# Variants of a minibinder against ribosomal silencing factor RsfS

The target is ribosomal silencing factor RsfS from unclassified Gammaproteobacteria. Its site spans a sheet, adjoining helices and nearby loops, and combines aromatic and aliphatic side chains with charged ones. Every structure and binding outcome described here is computed, and none has been measured.

Target sequence: MTYDELADFLVSTLAERKAQEIAVLDVRKLTYLTDLMLVATGTSRRHVVAVTDFLVSEAKRSKLSILGVEGKERADWVLVDLGDALVHVMRANVRDFYQLERLWTPLSSEERAM

Starting binder, 75 residues: PSEEERAAFRNALKSIRESFEDQRSKIIKKANGIPEDEEDEDGAEEVKSPEGQKALEEMRESFLKSIKALIAATQ

Structure prediction before any mutation:
Amino acid sequence: MTYDELADFLVSTLAERKAQEIAVLDVRKLTYLTDLMLVATGTSRRHVVAVTDFLVSEAKRSKLSILGVEGKERADWVLVDLGDALVHVMRANVRDFYQLERLWTPLSSEERAM
Amino acid sequence: PSEEERAAFRNALKSIRESFEDQRSKIIKKANGIPEDEEDEDGAEEVKSPEGQKALEEMRESFLKSIKALIAATQ
């Protein structure tokens, strides 16, 4: 599956179960360990679990590897590791608190010069 | 990158996530008067006390430093 096909698959899958504010981050220039990071919002702990379960089920049907699923017990923040993608499904308050999108943003040229 | 390198990164990220979620939960429970051994309810996550807000901000800054260091190690 190509990068673009994987991104489209993941976005469509998350959207089908009504995950909100789906962000797609190309991290290939920031790390060698994976290609994509997706962050999506669930509206409740139950919704986070439902989105996660659907994602895992559809990924298996598409013959994608599931390397890990972490955090379903608390369901505040679930990480699904697909190898070439890391998918975070988070409750809004947890997502707003950690601001994961900022973590994968390159440092500004001014910050480097210091 | 090897499967072993990917697993090491995932495990480090897992450890950071778990540690900081544990700390965040404790701060929220203390600020909201919830015993440490009880589960939070979905609506009980707002922290209004200045002490609790400061503790959460400091913890978030520590979390960001930890994750940025992890990412930097993979560049």
């Amino acid at each position: 599956m190509t990068y673009d096909e994987l991104a489209d698959f993941l976005v469509s899958t998350l959207a089908e179960r009504k995950a909100q504010e789906i962000a797609v981050l190309d991290v290939r220039k920031l790390t060698y360990l994976t290609d994509l990071m997706l962050v999506a919002t669930g509206t409740s702990r139950r919704h986070v679990v439902a989105v996660t379960d659907f994602l895992v089920s559809e990924a298996k049907r598409s013959k994608l590897s599931i390397l890990g699923v972490e955090g379903k017990e608390r369901a505040d923040w679930v990480l699904v590791d697909l190898g070439d993608a890391l998918v975070h499904v988070m409750r809004a308050n947890v997502r707003d608190f950690y601001q994961l999108e900022r973590l994968w943003t390159p440092l500004s040229s001014e910050e480097r010069a210091m | 990158p090897s499967e072993e390198e990917r697993a090491a990164f995932r495990n480090a990220l897992k450890s950071i996530r778990e540690s900081f979620e544990d700390q965040r939960s404790k701060i929220i429970k203390k600020a909201n008067g919830i015993p440490e051994d009880e589960e939070d309810e979905d609506g009980a996550e707002e922290v209004k006390s200045p002490e609790g807000q400061k503790a959460l901000e400091e913890m978030r800054e520590s979390f960001l430093k930890s994750i940025k260091a992890l990412i930097a190690a993979t560049q």

The binder presents two helices and a connecting loop. Helix 1 runs from target Y32 and L33 across the sheet to Y98, the loop reaches target R45 and R91, and helix 2 lies along target F97, L103 and W104. Each round mutates the reference, meaning the best binder so far, which is initially the starting design.

## Round 1: R17->Q, D22->E, F63->Y

With R17->Q, D22->E and F63->Y, predicted affinity falls. In the reference, binder R17 packs against target W77 and hydrogen-bonds to its backbone, binder D22 pairs with target R74, and binder F63 sits among target W77, Y98, L100 and L103. The variant cannot be placed reliably on the target. A tyrosine hydroxyl may suit that largely nonpolar patch poorly, but no single mutation can be blamed.

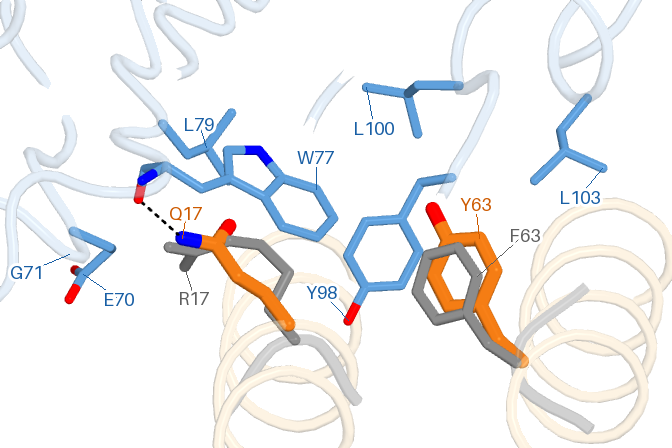
F63->Y and R17->Q near target E70, W77, Y98 and L103, with old side chains gray, new ones orange and target residues blue. Each close-up shows one of several predicted models, with close polar atoms joined by dashes; only those that persist from model to model count as bonds in the text.

## Round 2: D40->G

The loop mutation D40->G leaves predicted affinity about the same and is not kept. Aspartate and glycine both only graze target R45, so removing the side chain presumably costs little.

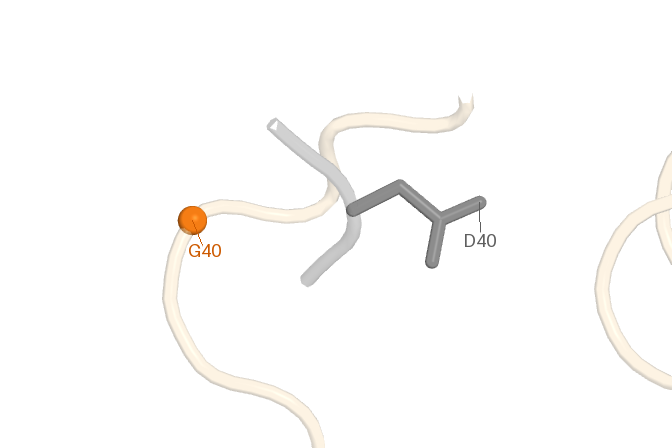
D40->G, with the old binder laid onto the new pose and no target residue close enough to draw.

## Round 3: R17->W

R17->W in helix 1 is level with the reference by the score and is set aside. Tryptophan gives up the hydrogen bond to the backbone of target W77 but lies against target E70, W77 and L79, while binder R10 gains a bond to the backbone of target L67. These additions may offset the loss.

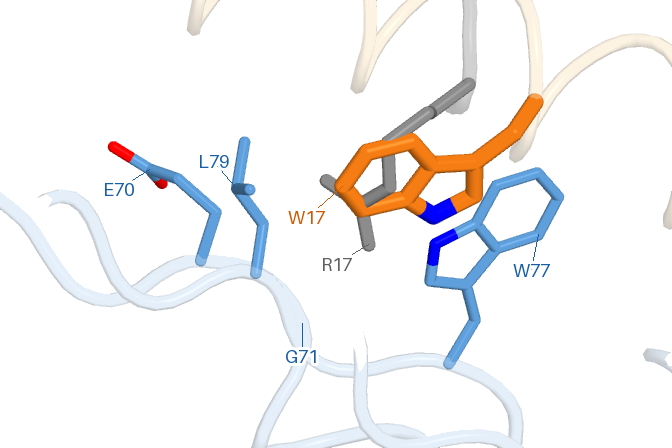
R17->W beside target E70, G71, W77 and L79.

## Round 4: E5->L, R24->L, M59->A

The combination of E5->L, R24->L and M59->A is inferior by the score. In the reference, binder E5 touches target Y32, and binder R24 and M59 cover target F97 and Y98 from separate helices. The variant has no dependable binding geometry. Shortening both side chains may uncover the aromatic pair, although the mutations' effects are not separated.

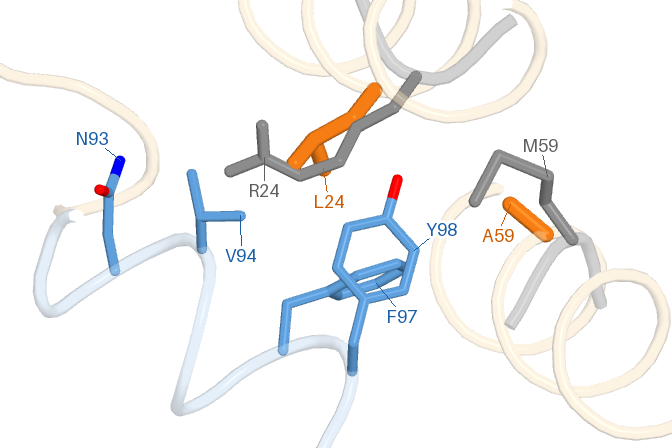
R24->L and M59->A near target N93, V94, F97 and Y98.

## Round 5: L64->K

L64->K in helix 2 makes predicted affinity rise sharply, and this variant becomes the reference. Both side chains rest against target L103. Lysine can offer its hydrocarbon stem to a leucine while leaving its charge in water, which may suit this position. Binder R10, R17 and E21 also gain packing with target L86, E70 and W77, respectively, but the local contact does not explain so large an effect.

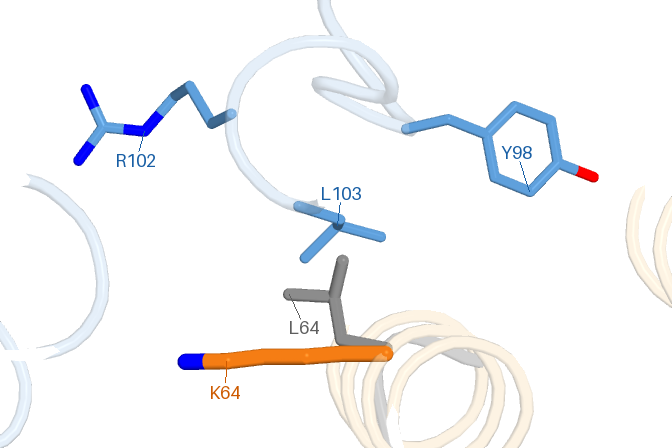
L64->K beside target Y98, R102 and L103.

## Round 6: R17->I

Predicted affinity is essentially unchanged by R17->I, and arginine stays. Isoleucine still touches target W77 but loses the backbone hydrogen bond and the contact with target E70. Contacts elsewhere on helix 1 shift and may compensate, including a new salt bridge from binder R6 to target D35.

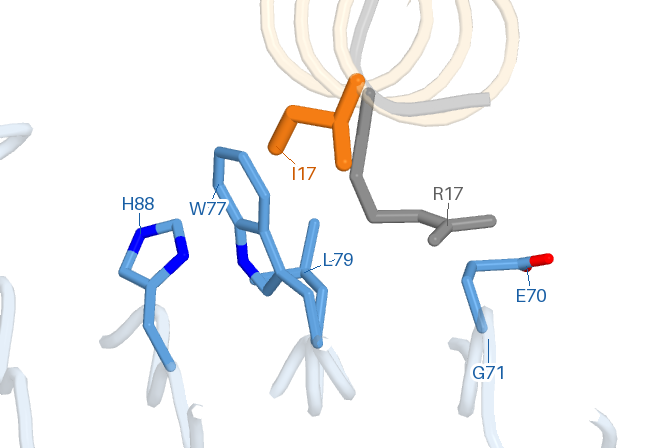
R17->I with target E70, W77, L79 and H88.

## Round 7: R10->T

R10->T in helix 1 is comparable to the reference by the score and is not adopted. Threonine remains against target D81 but lacks arginine's salt bridge to it and its reach to target L86. Either those contacts add little here, or gains such as a hydrogen bond from binder E5 to target Y32 balance them.

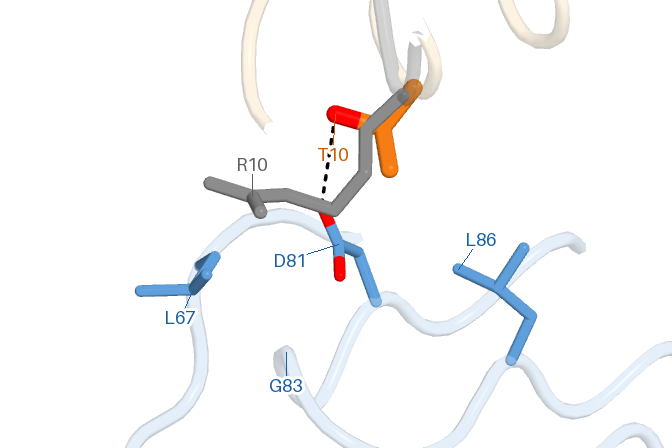
R10->T near target L67, D81, G83 and L86.

## Round 8: R60->Q

With R60->Q in helix 2, predicted affinity increases, and the mutation joins L64->K in the reference. Glutamine preserves the packing against target F97 and adds a hydrogen bond to its backbone. The shorter, neutral side chain plausibly places its amide at a suitable distance from the main chain. Contacts with target Y32 also grow at the expense of those with L33, so the gain may not be wholly local.

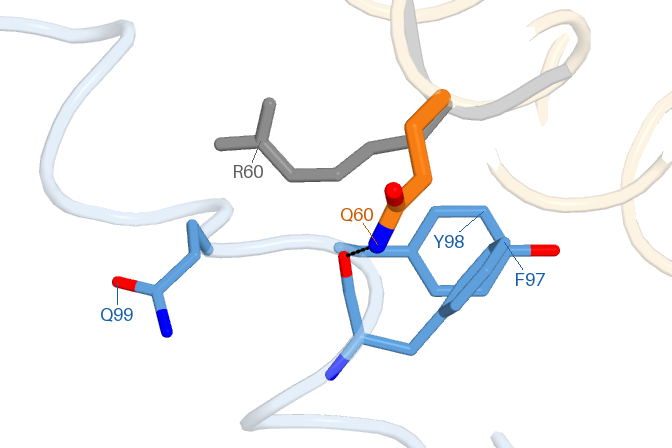
R60->Q beside target F97, Y98 and Q99.

## Round 9: T74->S

T74->S, at the end of helix 2, has little effect on predicted affinity and is not retained. Serine keeps the hydrogen bond to target T31 and the main-chain bond with target Y32, but no longer packs against Y32. Threonine's methyl group therefore appears dispensable.

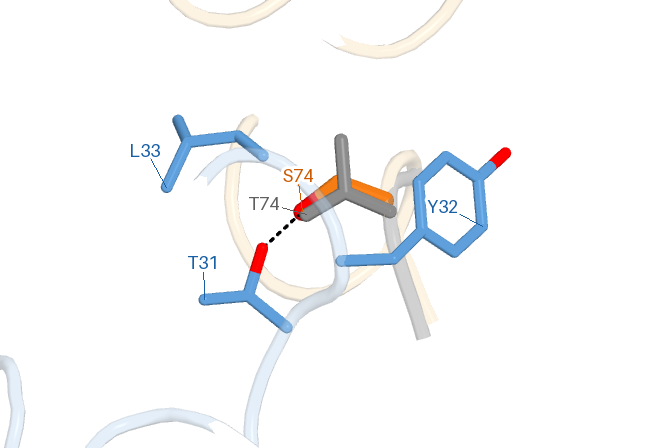
T74->S next to target T31, Y32 and L33.

## Round 10: M59->W

Predicted affinity falls steeply with M59->W in helix 2. Methionine lies against target F97 and Y98, whereas tryptophan finds no consistent contact with the target. Binder F20 also loses its packing with target Y98. The rigid indole is probably too bulky for this space and disturbs its neighbours.

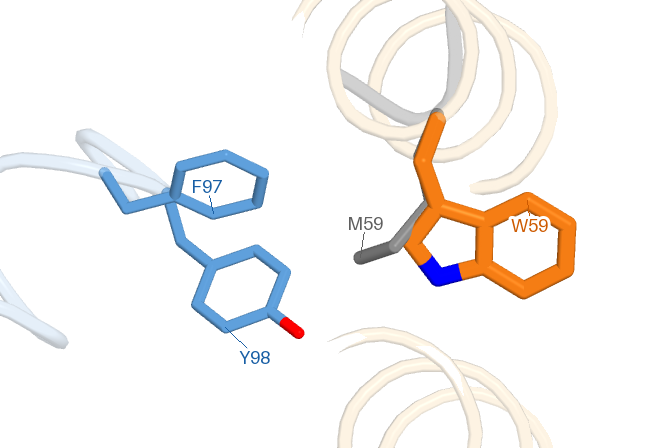
M59->W with target F97 and Y98.

## Round 11: R10->V

R10->V is inferior by the score. In the current reference, arginine hydrogen-bonds to the backbones of target L33 and G83, touches L86 and forms a salt bridge with D81. Valine only touches target D81, although binder R6 takes over the polar contacts at the cost of its own with target Y32 and D35. Threonine's tolerance in round 7 may reflect its polar hydroxyl, or the smaller role of arginine in that reference.

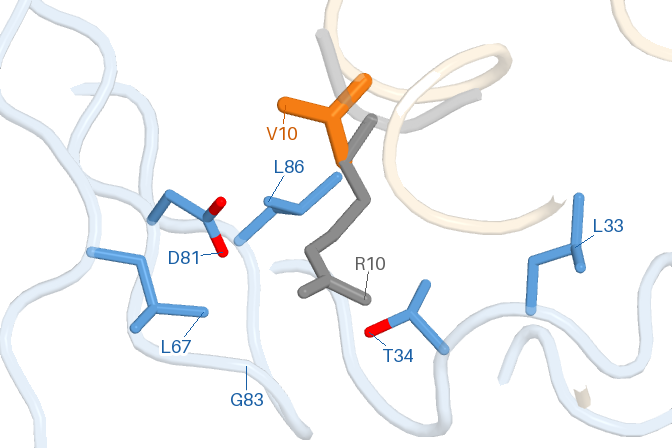
R10->V among target L33, D81, G83 and L86.

## Round 12: R17->M

With R17->M, predicted affinity decreases. Methionine retains packing against target E70, W77 and L79 and adds V78, but loses the bond to the W77 backbone. Tryptophan and isoleucine lose that bond without penalty in earlier references, so the contacts do not fully explain this result.

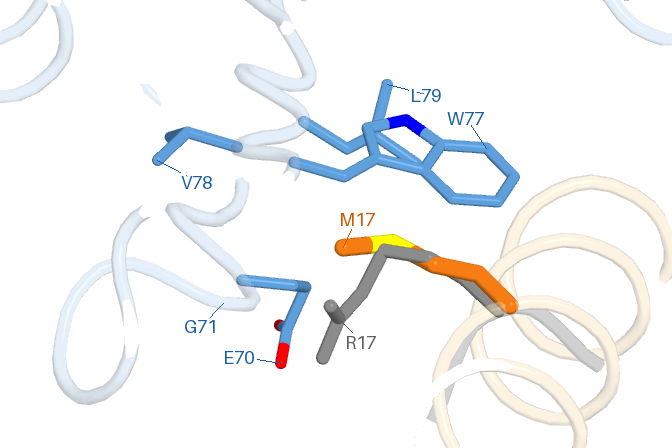
R17->M beside target E70, W77, V78 and L79.

## Round 13: F9->Y, K14->E, A73->M

Together, F9->Y, K14->E and A73->M leave predicted affinity about level, and the reference stands. Either ring at binder position 9 rests on target Y32, which binder position 73 only skims before and after. Glutamate at binder position 14 loses the salt bridge to target D81 and sits near the like charge of target E70. The expected penalty is either small or masked by the other mutations.

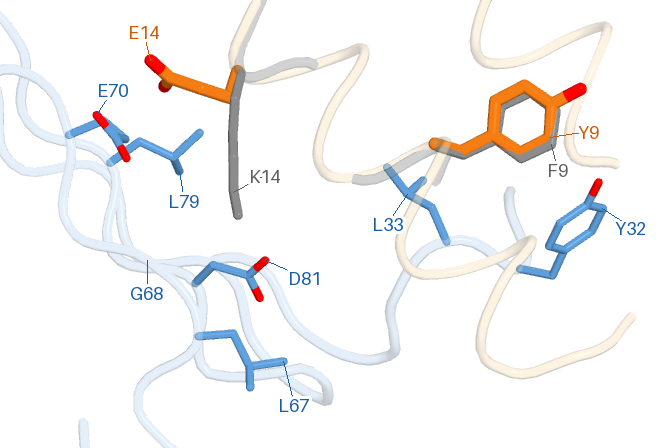
K14->E and F9->Y with target Y32, L33, E70 and D81.

## Round 14: F9->A, D42->E, M59->L

The variant carrying F9->A, D42->E and M59->L is superior by the score and becomes the reference. Binder A9 touches target L33, whereas phenylalanine meets Y32. In the loop, binder E42 loses aspartate's salt bridges to target R45 and R91, but keeps the bond to the R45 backbone and extends its packing to target S44 and R91. Binder L59 holds target F97 while releasing Y98. The gain belongs to the set, and these exchanges do not reveal its source.

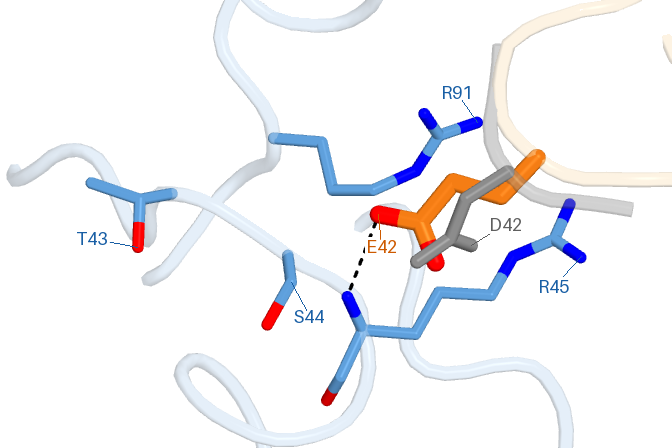
D42->E near target T43, S44, R45 and R91.

## Round 15: F20->G

F20->G in helix 1 makes no appreciable difference to predicted affinity and is not carried forward. The ring's packing against target Y98 disappears, but the hydrogen bond from the binder's backbone to Y98 survives. That bond needs no side chain, which may explain the tolerance.

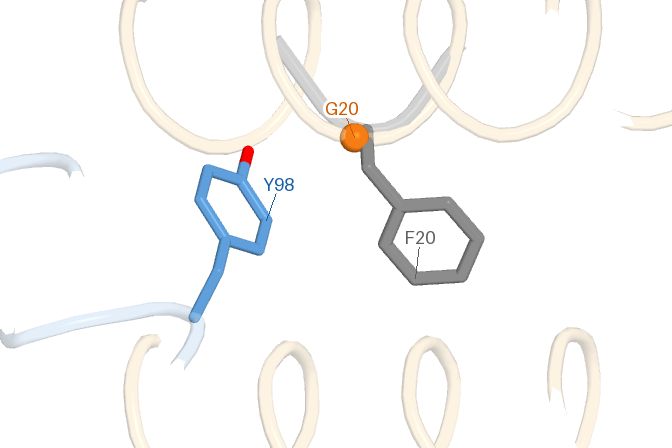
F20->G beside target Y98.

## Round 16: A9->F, K14->R, R17->K

Predicted affinity decreases with A9->F, K14->R and R17->K. The restored binder F9 reaches target L33, L86 and W104, and the salt bridge from binder position 14 moves from target D81 to E70. Binder K17 keeps arginine's contacts and adds a bond to the backbone of target E70. Binder R6, however, loses target Y32 and D35. That loss may outweigh the additions, but it cannot be traced to one mutation.

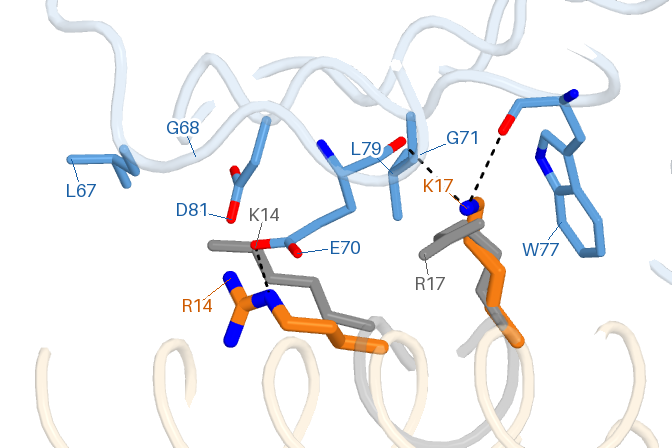
R17->K and K14->R with target E70, W77, L79 and D81.

## Round 17: K14->R

K14->R alone matches the reference by the score, and lysine stays. Arginine keeps the salt bridge to target D81, adds one to E70 and hydrogen-bonds to the backbone of target L67, with no evident benefit. This suggests that the decrease in round 16 involves the other mutations or their combination with this one.

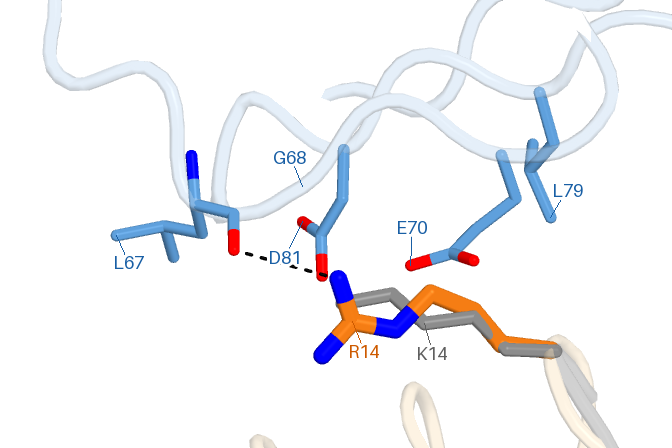
K14->R near target L67, E70, L79 and D81.

## The resulting design: F9->A, D42->E, M59->L, R60->Q, L64->K

The best design is the round 14 variant. It is far superior to the start by the score, and its interface is predicted with confidence.

Final sequence: PSEEERAAARNALKSIRESFEDQRSKIIKKANGIPEDEEDEEGAEEVKSPEGQKALEELQESFKKSIKALIAATQ

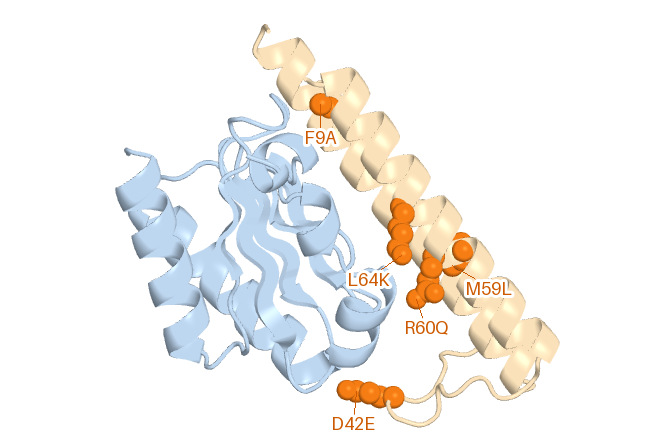
The final complex, with the target pale blue, the binder pale orange and side chains that differ from the start as orange spheres.

## What the predictions favor against RsfS

The modelled interface centres on target W77, F97, Y98, L103 and W104, covered by hydrophobic binder residues L13, L59, F63, I67 and I71 together with E21 and R24. The clearest individual preferences are for polar side chains that also pack: lysine at binder position 64 against target L103, and glutamine at 60, bonded to the backbone of target F97. Binder position 59 appears to suit a medium-sized nonpolar residue such as leucine or methionine.

Along helix 1, the predictions favor keeping binder R10 by target D81 and binder R17 by target W77, although both tolerate some replacements in earlier references. An acidic binder loop faces target R45 and R91, and binder A9, E42 and L59 are supported as a set. Binder positions 14, 20, 40 and 74 accept the single mutations tried.

The predictions argue most strongly against tryptophan at binder position 59, and also against valine at 10 and methionine at 17. They further discourage changing several residues around target W77, F97 and Y98 at once in the ways tried in rounds 1 and 4.